Q: The target is a mechanosensitive ion channel MscS domain-containing protein from bacteria, possibly one domain of it. The binder is a nanobody, a single antibody domain, with residues numbered sequentially along each chain.
Target sequence: MDNRIENLSLKDLVELHDRIARRIWELEKGKLSEKLGEFQIGDRVNFQSEGKTVSGTVIRVNRKTLSVRSQEGYWYVAPWAVTKTS
Starting nanobody: QVQLQESGGGLVQAGESLRLSCAASGGTFIIAAMGWFRQAPGKEREFVASIILITGSTYAMDFVKGRFTISRDNSKNTLYLQMNSLKPEDTAVYYCAASYFWQPLDDEEYYLYWGQGTQVTVSS
How does this design sit?

A: Everything here about structure and binding is calculated, not measured. In the model, the third binding loop, CDR3, lies along target helices. Tyr100, Phe101 and Leu112 pack around the target's Trp25, with Ile24, Ala21, Arg22, Glu28, Lys29 and Leu32 nearby, while Trp102 rests on His17. Further along the loop, Glu109 forms a salt bridge with target Arg63, and the backbones of Glu108, Glu109 and Tyr111 hydrogen-bond to Lys64. The nanobody's framework covers the target's strands: Gln116 packs on Phe47, Trp75 and Val77, and Thr118 hydrogen-bonds to Glu50. This design is the first template.

Q: Trial 1 combines two CDR3 substitutions, Phe101→Leu and Trp102→Arg. Phe101 packs on target Ala21, Arg22 and Trp25; Trp102 packs on His17. Does the variant hold on to the target more tightly?

A: Seemingly not; its predicted grip loosens, so the template stays. Leu101 keeps all three of Phe101's neighbors, and Arg102 gains a salt bridge with target Asp18. Tyr110 and Glu109 also pick up contacts, while Gly8 loses its backbone bond to Glu50. The contacts don't readily explain the loss.

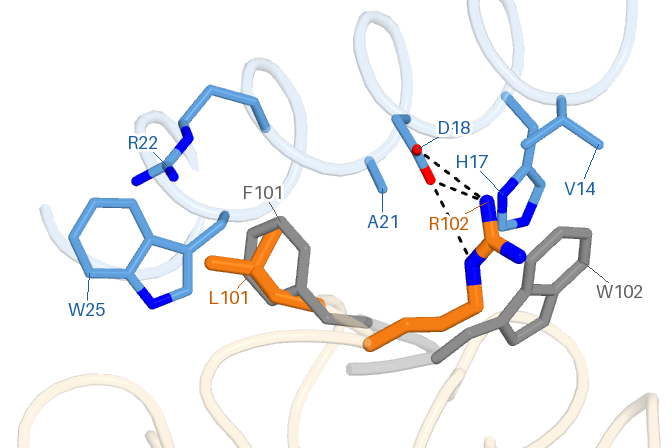
Phe101→Leu and Trp102→Arg in close-up, old side chains gray, new ones orange and target residues blue, including Asp18, Ala21 and Trp25. In every panel, a dashed line is a polar contact in that particular model; the text goes by what most predictions agree on, which may be fewer bonds.

Q: Trial 2 makes four substitutions on the same template: Ile30→Ala in CDR1, and Tyr100→Phe, Phe101→Tyr and Leu112→Arg in CDR3. Ile30 only grazes target Ile24. Tyr100 packs on Ile24, Trp25 and Glu28, Phe101 sits as before, and Leu112 packs on Trp25, Glu28, Lys29 and Leu32. What does this set do to binding?

A: It weakens predicted binding severely, and the template stays. The model finds no reliable placement for the variant, so there are no new contacts to read. One possible reason is that Arg112 brings positive charge close to target Lys29, but the four changes can't be separated.

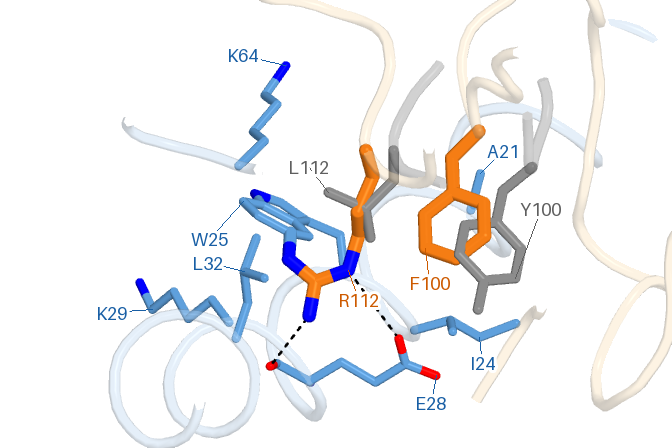
Leu112→Arg and Tyr100→Phe in close-up, near target Trp25, Glu28, Lys29 and Leu32.

Q: Trial 3 pairs Phe101→Leu with Tyr110→Ile, both in CDR3. Phe101 has the contacts already described; Tyr110 has no steady one. What's the likely effect?

A: Likely no real change in binding, by the prediction, and the template stays. Leu101 again covers target Ala21, Arg22 and Trp25. The backbone of Ile110 hydrogen-bonds to Trp25, and Trp102 now also packs on Asp18. Leucine is presumably greasy enough to stand in for phenylalanine at this spot.

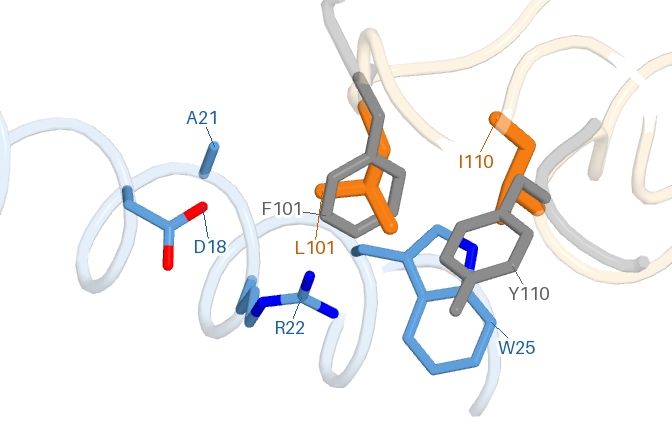
Phe101→Leu and Tyr110→Ile in close-up, beside target Ala21, Arg22 and Trp25.

Q: Trial 4 joins Gln103→Lys to Tyr110→Ile, still on the starting design. Neither old CDR3 residue has a steady contact with the target. Does the variant hold on more tightly?

A: Seemingly not; its grip is predicted to loosen, and the template is unchanged. Lys103 finds no steady partner, and Ile110 merely brushes target Trp25, without the backbone bond seen in trial 3. Nothing in these contacts accounts for the drop.

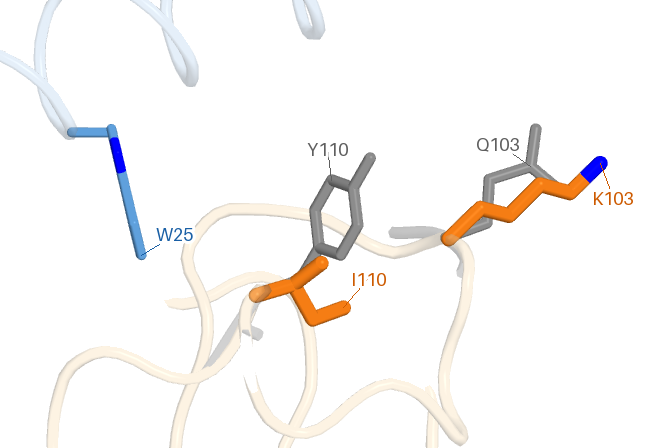
Tyr110→Ile and Gln103→Lys in close-up, with target Trp25.

Q: Trial 5 changes two CDR3 residues that flank target Trp25: Tyr100→Lys and Leu112→Ile. Tyr100 also packs on Ile24 and Glu28, and Leu112 on Glu28, Lys29 and Leu32. What do these substitutions do to binding?

A: They weaken it greatly in the prediction, so the template stays. No dependable pose emerges, which leaves the new contacts unknown. Lysine lacks the aromatic ring that tyrosine lays against Trp25, which may matter, though Ile112 could share the blame.

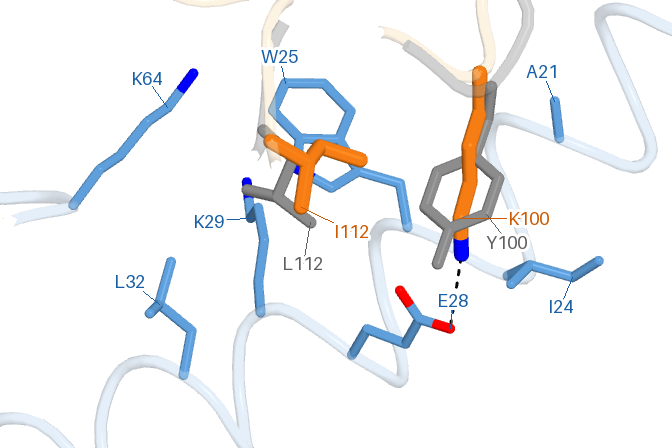
Tyr100→Lys and Leu112→Ile in close-up, around target Ile24, Trp25, Glu28 and Leu32.

Q: Trial 6 carries Ile30→Phe in CDR1 with Phe101→Asp, Glu108→Ile and Leu112→Ile in CDR3. Ile30 grazes target Ile24, Phe101 and Leu112 pack around Trp25, and Glu108 bonds to Lys64 through its backbone. What's the likely effect?

A: Likely a large loss in binding, as modelled; the template stays. The variant has no trustworthy pose. Asp101 would put a charge where a greasy side chain had met Ala21 and Trp25, a plausible cost, but no single change can be held responsible.

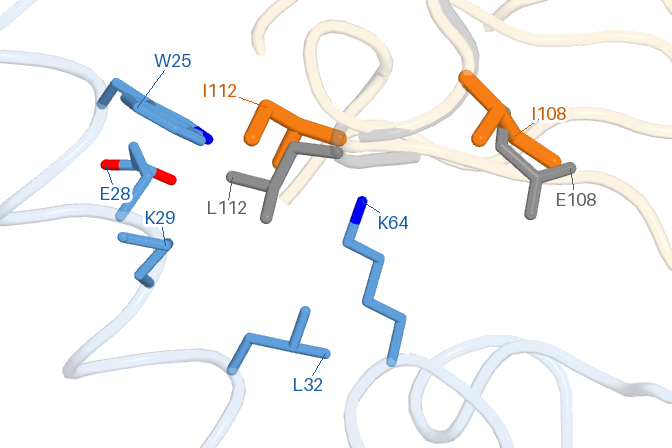
Leu112→Ile and Glu108→Ile, with the variant laid onto the earlier design's pose, near target Trp25, Lys29 and Lys64.

Q: Trial 7 tests Glu109→Tyr together with Leu112→Ile in CDR3. Glu109 forms a salt bridge with target Arg63 and a backbone bond to Lys64; Leu112 packs on Trp25, Glu28, Lys29 and Leu32. Does this variant hold on more tightly?

A: Seemingly not; the predicted grip loosens a great deal, and the template remains. Again the model can't place the binder with confidence. Tyrosine has no negative charge to offer Arg63, which probably hurts, though Ile112 is present here too.

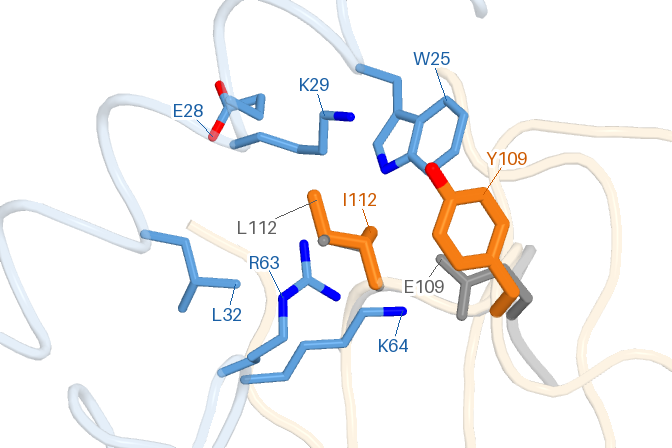
Leu112→Ile and Glu109→Tyr in close-up, near target Trp25, Arg63 and Lys64.

Q: Trial 8 introduces two acids, Ile30→Glu in CDR1 and Tyr100→Glu in CDR3. Ile30 barely meets target Ile24, while Tyr100 packs on Ile24, Trp25 and Glu28. What does the pair do to binding?

A: It weakens predicted binding heavily, and the template stays. No clear pose survives. Glu100 would bring negative charge up to target Glu28, so repulsion is a reasonable suspicion, with Glu30's share unknown.

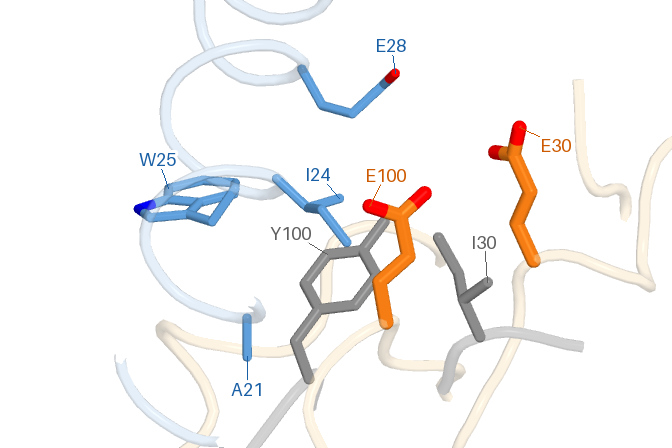
Tyr100→Glu and Ile30→Glu in close-up, beside target Ile24, Trp25 and Glu28.

Q: Trial 9 returns to Phe101→Leu, now with Ile30→Ser in CDR1. Phe101 packs on target Ala21, Arg22 and Trp25, and Ile30 touches Ile24 lightly. What's the likely effect?

A: Likely a loss in binding, according to the prediction, so the template holds its place. Leu101 keeps its neighbors, but Ser30 has no steady contact. Glu109 gains a salt bridge with Lys29, and Tyr110 gains packing and a backbone bond at Trp25. Small, polar serine may suit the spot by Ile24 less well, but the contacts alone don't settle it.

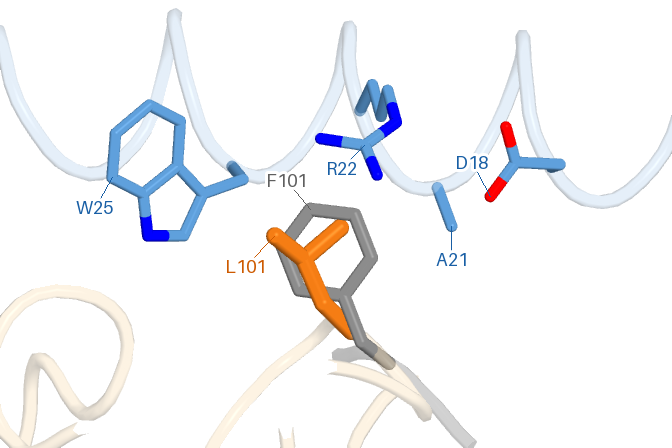
Phe101→Leu in close-up, with target Ala21, Arg22 and Trp25.

Q: Trial 10 puts four substitutions on the starting design: Ala32→Gly in CDR1, and Phe101→Leu, Trp102→Arg and Tyr110→Ile in CDR3. Ala32 and Tyr110 have no steady contact, Phe101 packs around target Trp25, and Trp102 packs on His17. Does the variant hold on more tightly?

A: Seemingly yes; binding is predicted to improve, and this variant becomes the template. Leu101 preserves the old packing, Arg102 forms a salt bridge with Asp18, and Ile110's backbone bonds to Trp25. Gly8 loses its bond to Glu50, and Gln116 its contact with Val77. The new charge pair may help, but trial 1 had it and did worse, so the gain belongs to the combination.

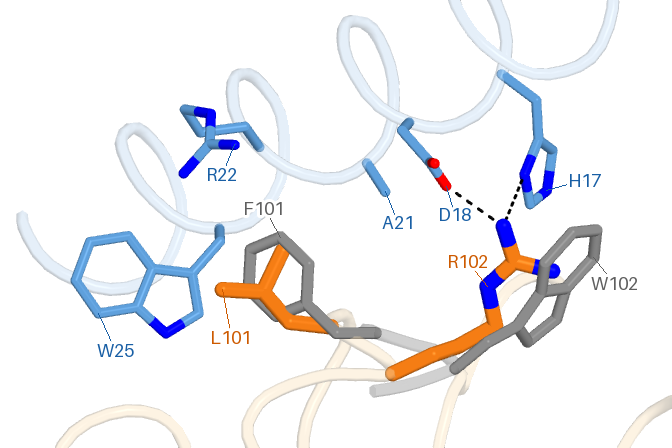
Phe101→Leu and Trp102→Arg in close-up, near target His17, Asp18, Ala21 and Trp25.

Q: Trial 11 adds Phe29→Ser in CDR1 and Ser99→Thr in CDR3 to the new template. Phe29 has no steady contact, and Ser99 just grazes target Trp25. What do these substitutions do to binding?

A: They strengthen it, as predicted, and both carry forward into the template. Yet Ser29 still has no steady contact, and Thr99 grazes Trp25 much as serine did. The contacts leave the gain unexplained.

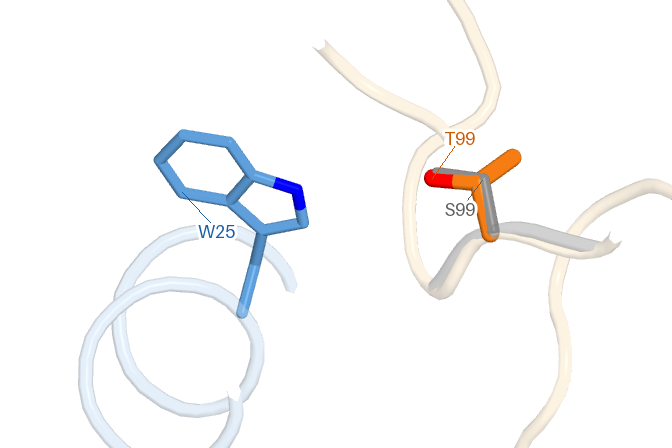
Ser99→Thr in close-up, beside target Trp25.

Q: Trial 12 combines Tyr100→Lys with Arg102→Ser in CDR3. In the template, Tyr100 packs on target Ile24, Trp25 and Glu28, and Arg102 lies lightly against His17 and Asp18. What's the likely effect?

A: Likely a large loss in binding, in the model's estimate; the template stays. This time there is a pose to inspect. Lys100 packs on Glu28 and forms a salt bridge with it but leaves Ile24 and Trp25, while Ser102 has no steady contact. Ile30 and Tyr113 also lose packing, on Ile24 and Trp80. The new charge pair apparently doesn't make up for the lost aromatic packing.

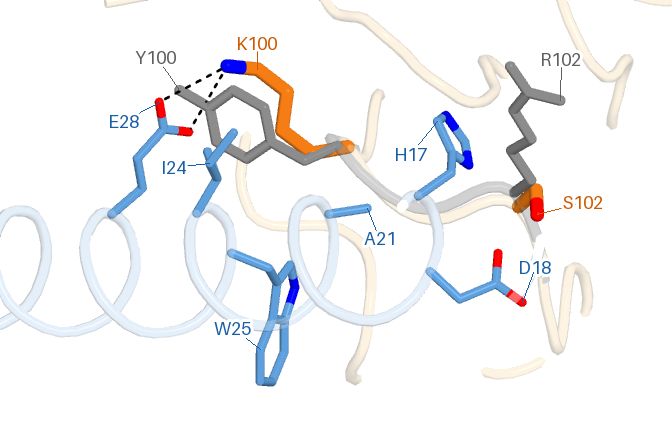
Tyr100→Lys and Arg102→Ser in close-up, with target Asp18, Ile24, Trp25 and Glu28.

Q: Trial 13 changes Leu101→Ala and Tyr113→Lys, both in CDR3. Leu101 packs on target Ala21, Arg22 and Trp25; Tyr113 hydrogen-bonds to Glu28 and packs on Trp80. Does this hold on more tightly?

A: Seemingly not; the predicted grip loosens badly, and the template is kept. The variant can't be placed reliably. Alanine offers less greasy surface than leucine, a likely handicap, but Lys113 may contribute as well.

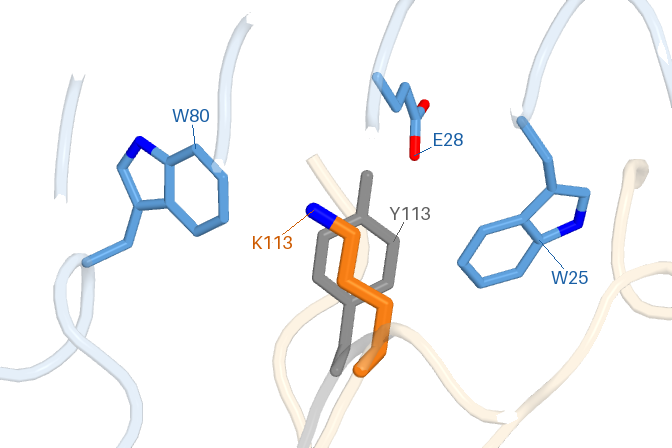
Tyr113→Lys in close-up, near target Glu28 and Trp80.

Q: Trial 14 pairs Glu108→Trp with Tyr113→His in CDR3. Glu108 bonds to target Lys64 through its backbone, and Tyr113 contacts Glu28 and Trp80. What does the pair do to binding?

A: It strengthens predicted binding, and both substitutions join the template. Trp108 keeps the backbone bond and also packs on Lys64. His113 gives up the bond to Glu28 and only skims Trp80, and Ile30 no longer packs on Ile24. Tryptophan's broad surface over Lys64 may outweigh those losses, though the two changes weren't tried apart.

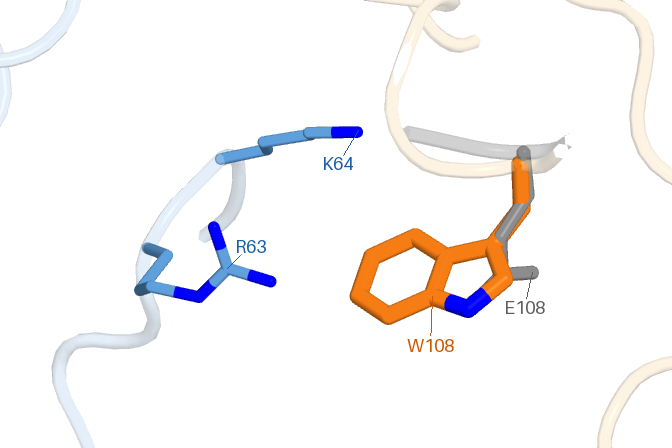
Glu108→Trp in close-up, against target Arg63 and Lys64.

Q: Trial 15 brings Arg102→Tyr and Tyr111→Val to CDR3. Arg102 forms a salt bridge with target Asp18, and Tyr111 bonds to Lys64 through its backbone. What's the likely effect?

A: Likely a large loss in binding, so the prediction goes, and the template stays. There is no firm pose to compare. Tyrosine can't supply the positive charge that met Asp18, which may be part of it; Val111's role is unclear.

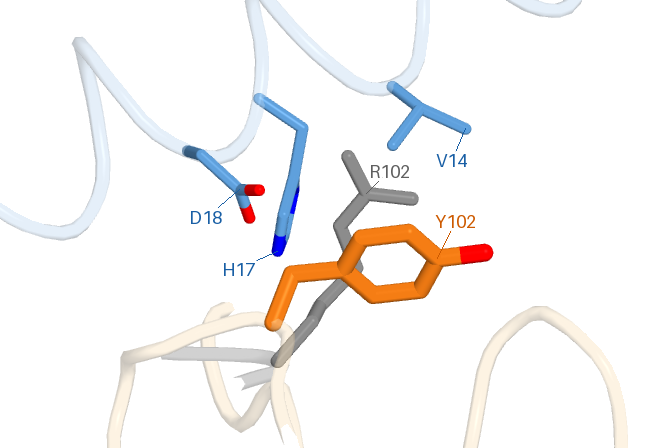
Arg102→Tyr in close-up, around target Val14, His17 and Asp18.

Q: Trial 16 sets Leu101→Gly beside Gln103→Lys in CDR3. Leu101 packs on target Ala21, Arg22 and Trp25, and Gln103 has no steady contact. Does the variant hold on more tightly?

A: Seemingly not; its grip is expected to loosen, and the template stays. Gly101 only skims Ala21, and Lys103 finds no steady contact. Gln3 newly packs on Trp80. With no side chain, glycine can't fill leucine's place, which probably explains at least part of the loss.

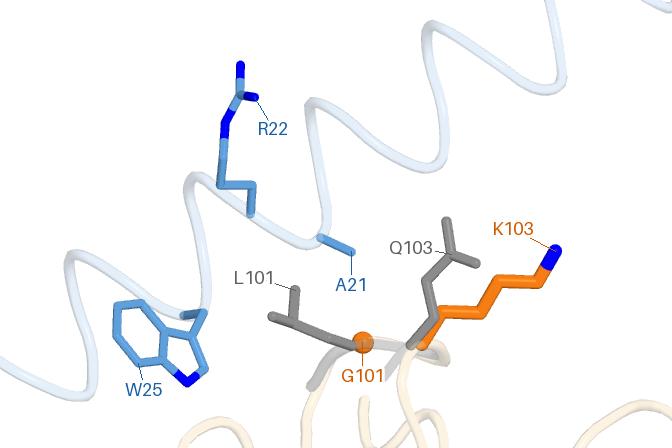
Leu101→Gly and Gln103→Lys in close-up, near target Ala21, Arg22 and Trp25.

Q: Trial 17 makes four CDR3 substitutions: Thr99→Leu, Tyr100→Met, Trp108→Glu and Ile110→Leu. Thr99 grazes target Trp25, Tyr100 packs on Ile24, Trp25 and Glu28, Trp108 packs on and bonds to Lys64, and Ile110's backbone bonds to Trp25. What does the set do to binding?

A: It weakens predicted binding greatly, and the template stays. Met100 keeps only Trp25, Glu108 loses the packing on Lys64, and Leu99 has no steady contact. Leu110 keeps the backbone bond and adds packing on Trp25, while Ile30 and His113 gain contacts with Glu28. Losing two aromatic side chains is the likeliest cost, though the set doesn't show which matters more.

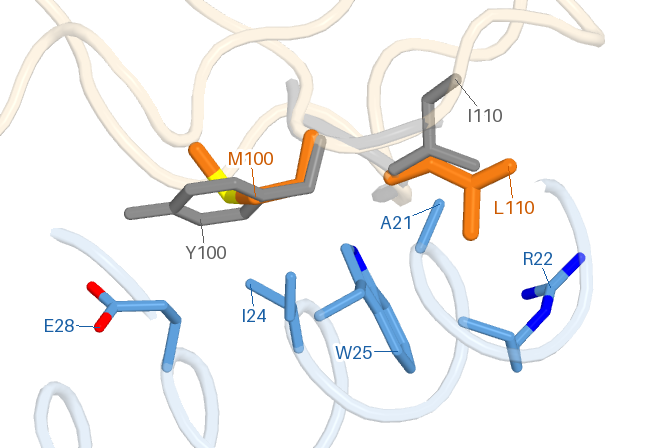
Tyr100→Met and Ile110→Leu in close-up, with target Ile24, Trp25 and Glu28.

Q: Trial 18 applies Ile110→Arg and Leu112→Ile in CDR3. Ile110's backbone bonds to target Trp25; Leu112 packs on Trp25, Glu28, Lys29 and Leu32. What's the likely effect?

A: Likely a large loss in binding, again by prediction, and the template stands. Arg110 keeps the backbone bond and adds packing on Trp25. Ile112 holds most of its neighbors but loses Leu32, and Ile30 gains packing on Ile24. So modest a change in contacts doesn't explain so large a drop.

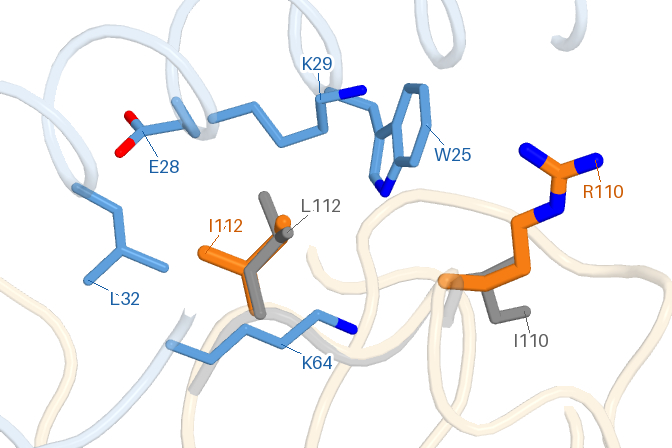
Leu112→Ile and Ile110→Arg in close-up, near target Trp25, Glu28, Lys29 and Leu32.

Q: Which design is the overall best?

A: The template from trial 14, predicted to bind far better than the starting design. It carries Phe29→Ser, Ala32→Gly, Ser99→Thr, Phe101→Leu, Trp102→Arg, Glu108→Trp, Tyr110→Ile and Tyr113→His.
Final nanobody: QVQLQESGGGLVQAGESLRLSCAASGGTSIIGAMGWFRQAPGKEREFVASIILITGSTYAMDFVKGRFTISRDNSKNTLYLQMNSLKPEDTAVYYCAATYLRQPLDDWEIYLHWGQGTQVTVSS

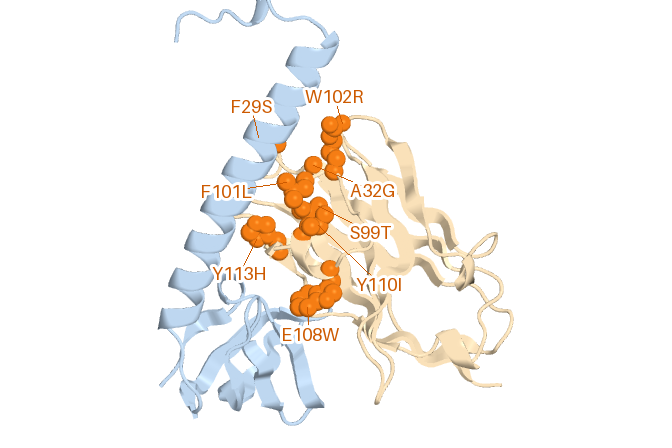
The whole final complex, target pale blue and nanobody pale orange, with the side chains that differ from the start as orange spheres.

Q: What does this target want from a binder?

A: The predictions favor a greasy, partly aromatic CDR3 around the target's Trp25. Tyrosine at 100 looks valuable: phenylalanine, lysine, glutamate and methionine there all came in sets that fell far behind. Position 101 wants a greasy side chain that covers Ala21, Arg22 and Trp25. Leucine serves, whereas sets with glycine, alanine or aspartate there lost ground. Leucine at 112 is best kept, since every set with isoleucine or arginine there did much worse, though never in isolation.

Charge seems to help where it has a partner. Arginine at 102 can meet Asp18, though its benefit depended on its companions, and glutamate at 109 meets Arg63. At 108, tryptophan over Lys64 looks better than glutamate, with the backbone bond kept either way. At 110, isoleucine fits the best design, but it didn't help in every setting.

The framework contacts with the strands, especially around Phe47, Trp75 and Glu50, are worth preserving. What to avoid is acid beside Glu28, positive charge beside Lys29, and shrinking the side chain at 101. Most substitutions were tried in company, so these are leanings rather than rules, and whether any of these designs really binds is unknown.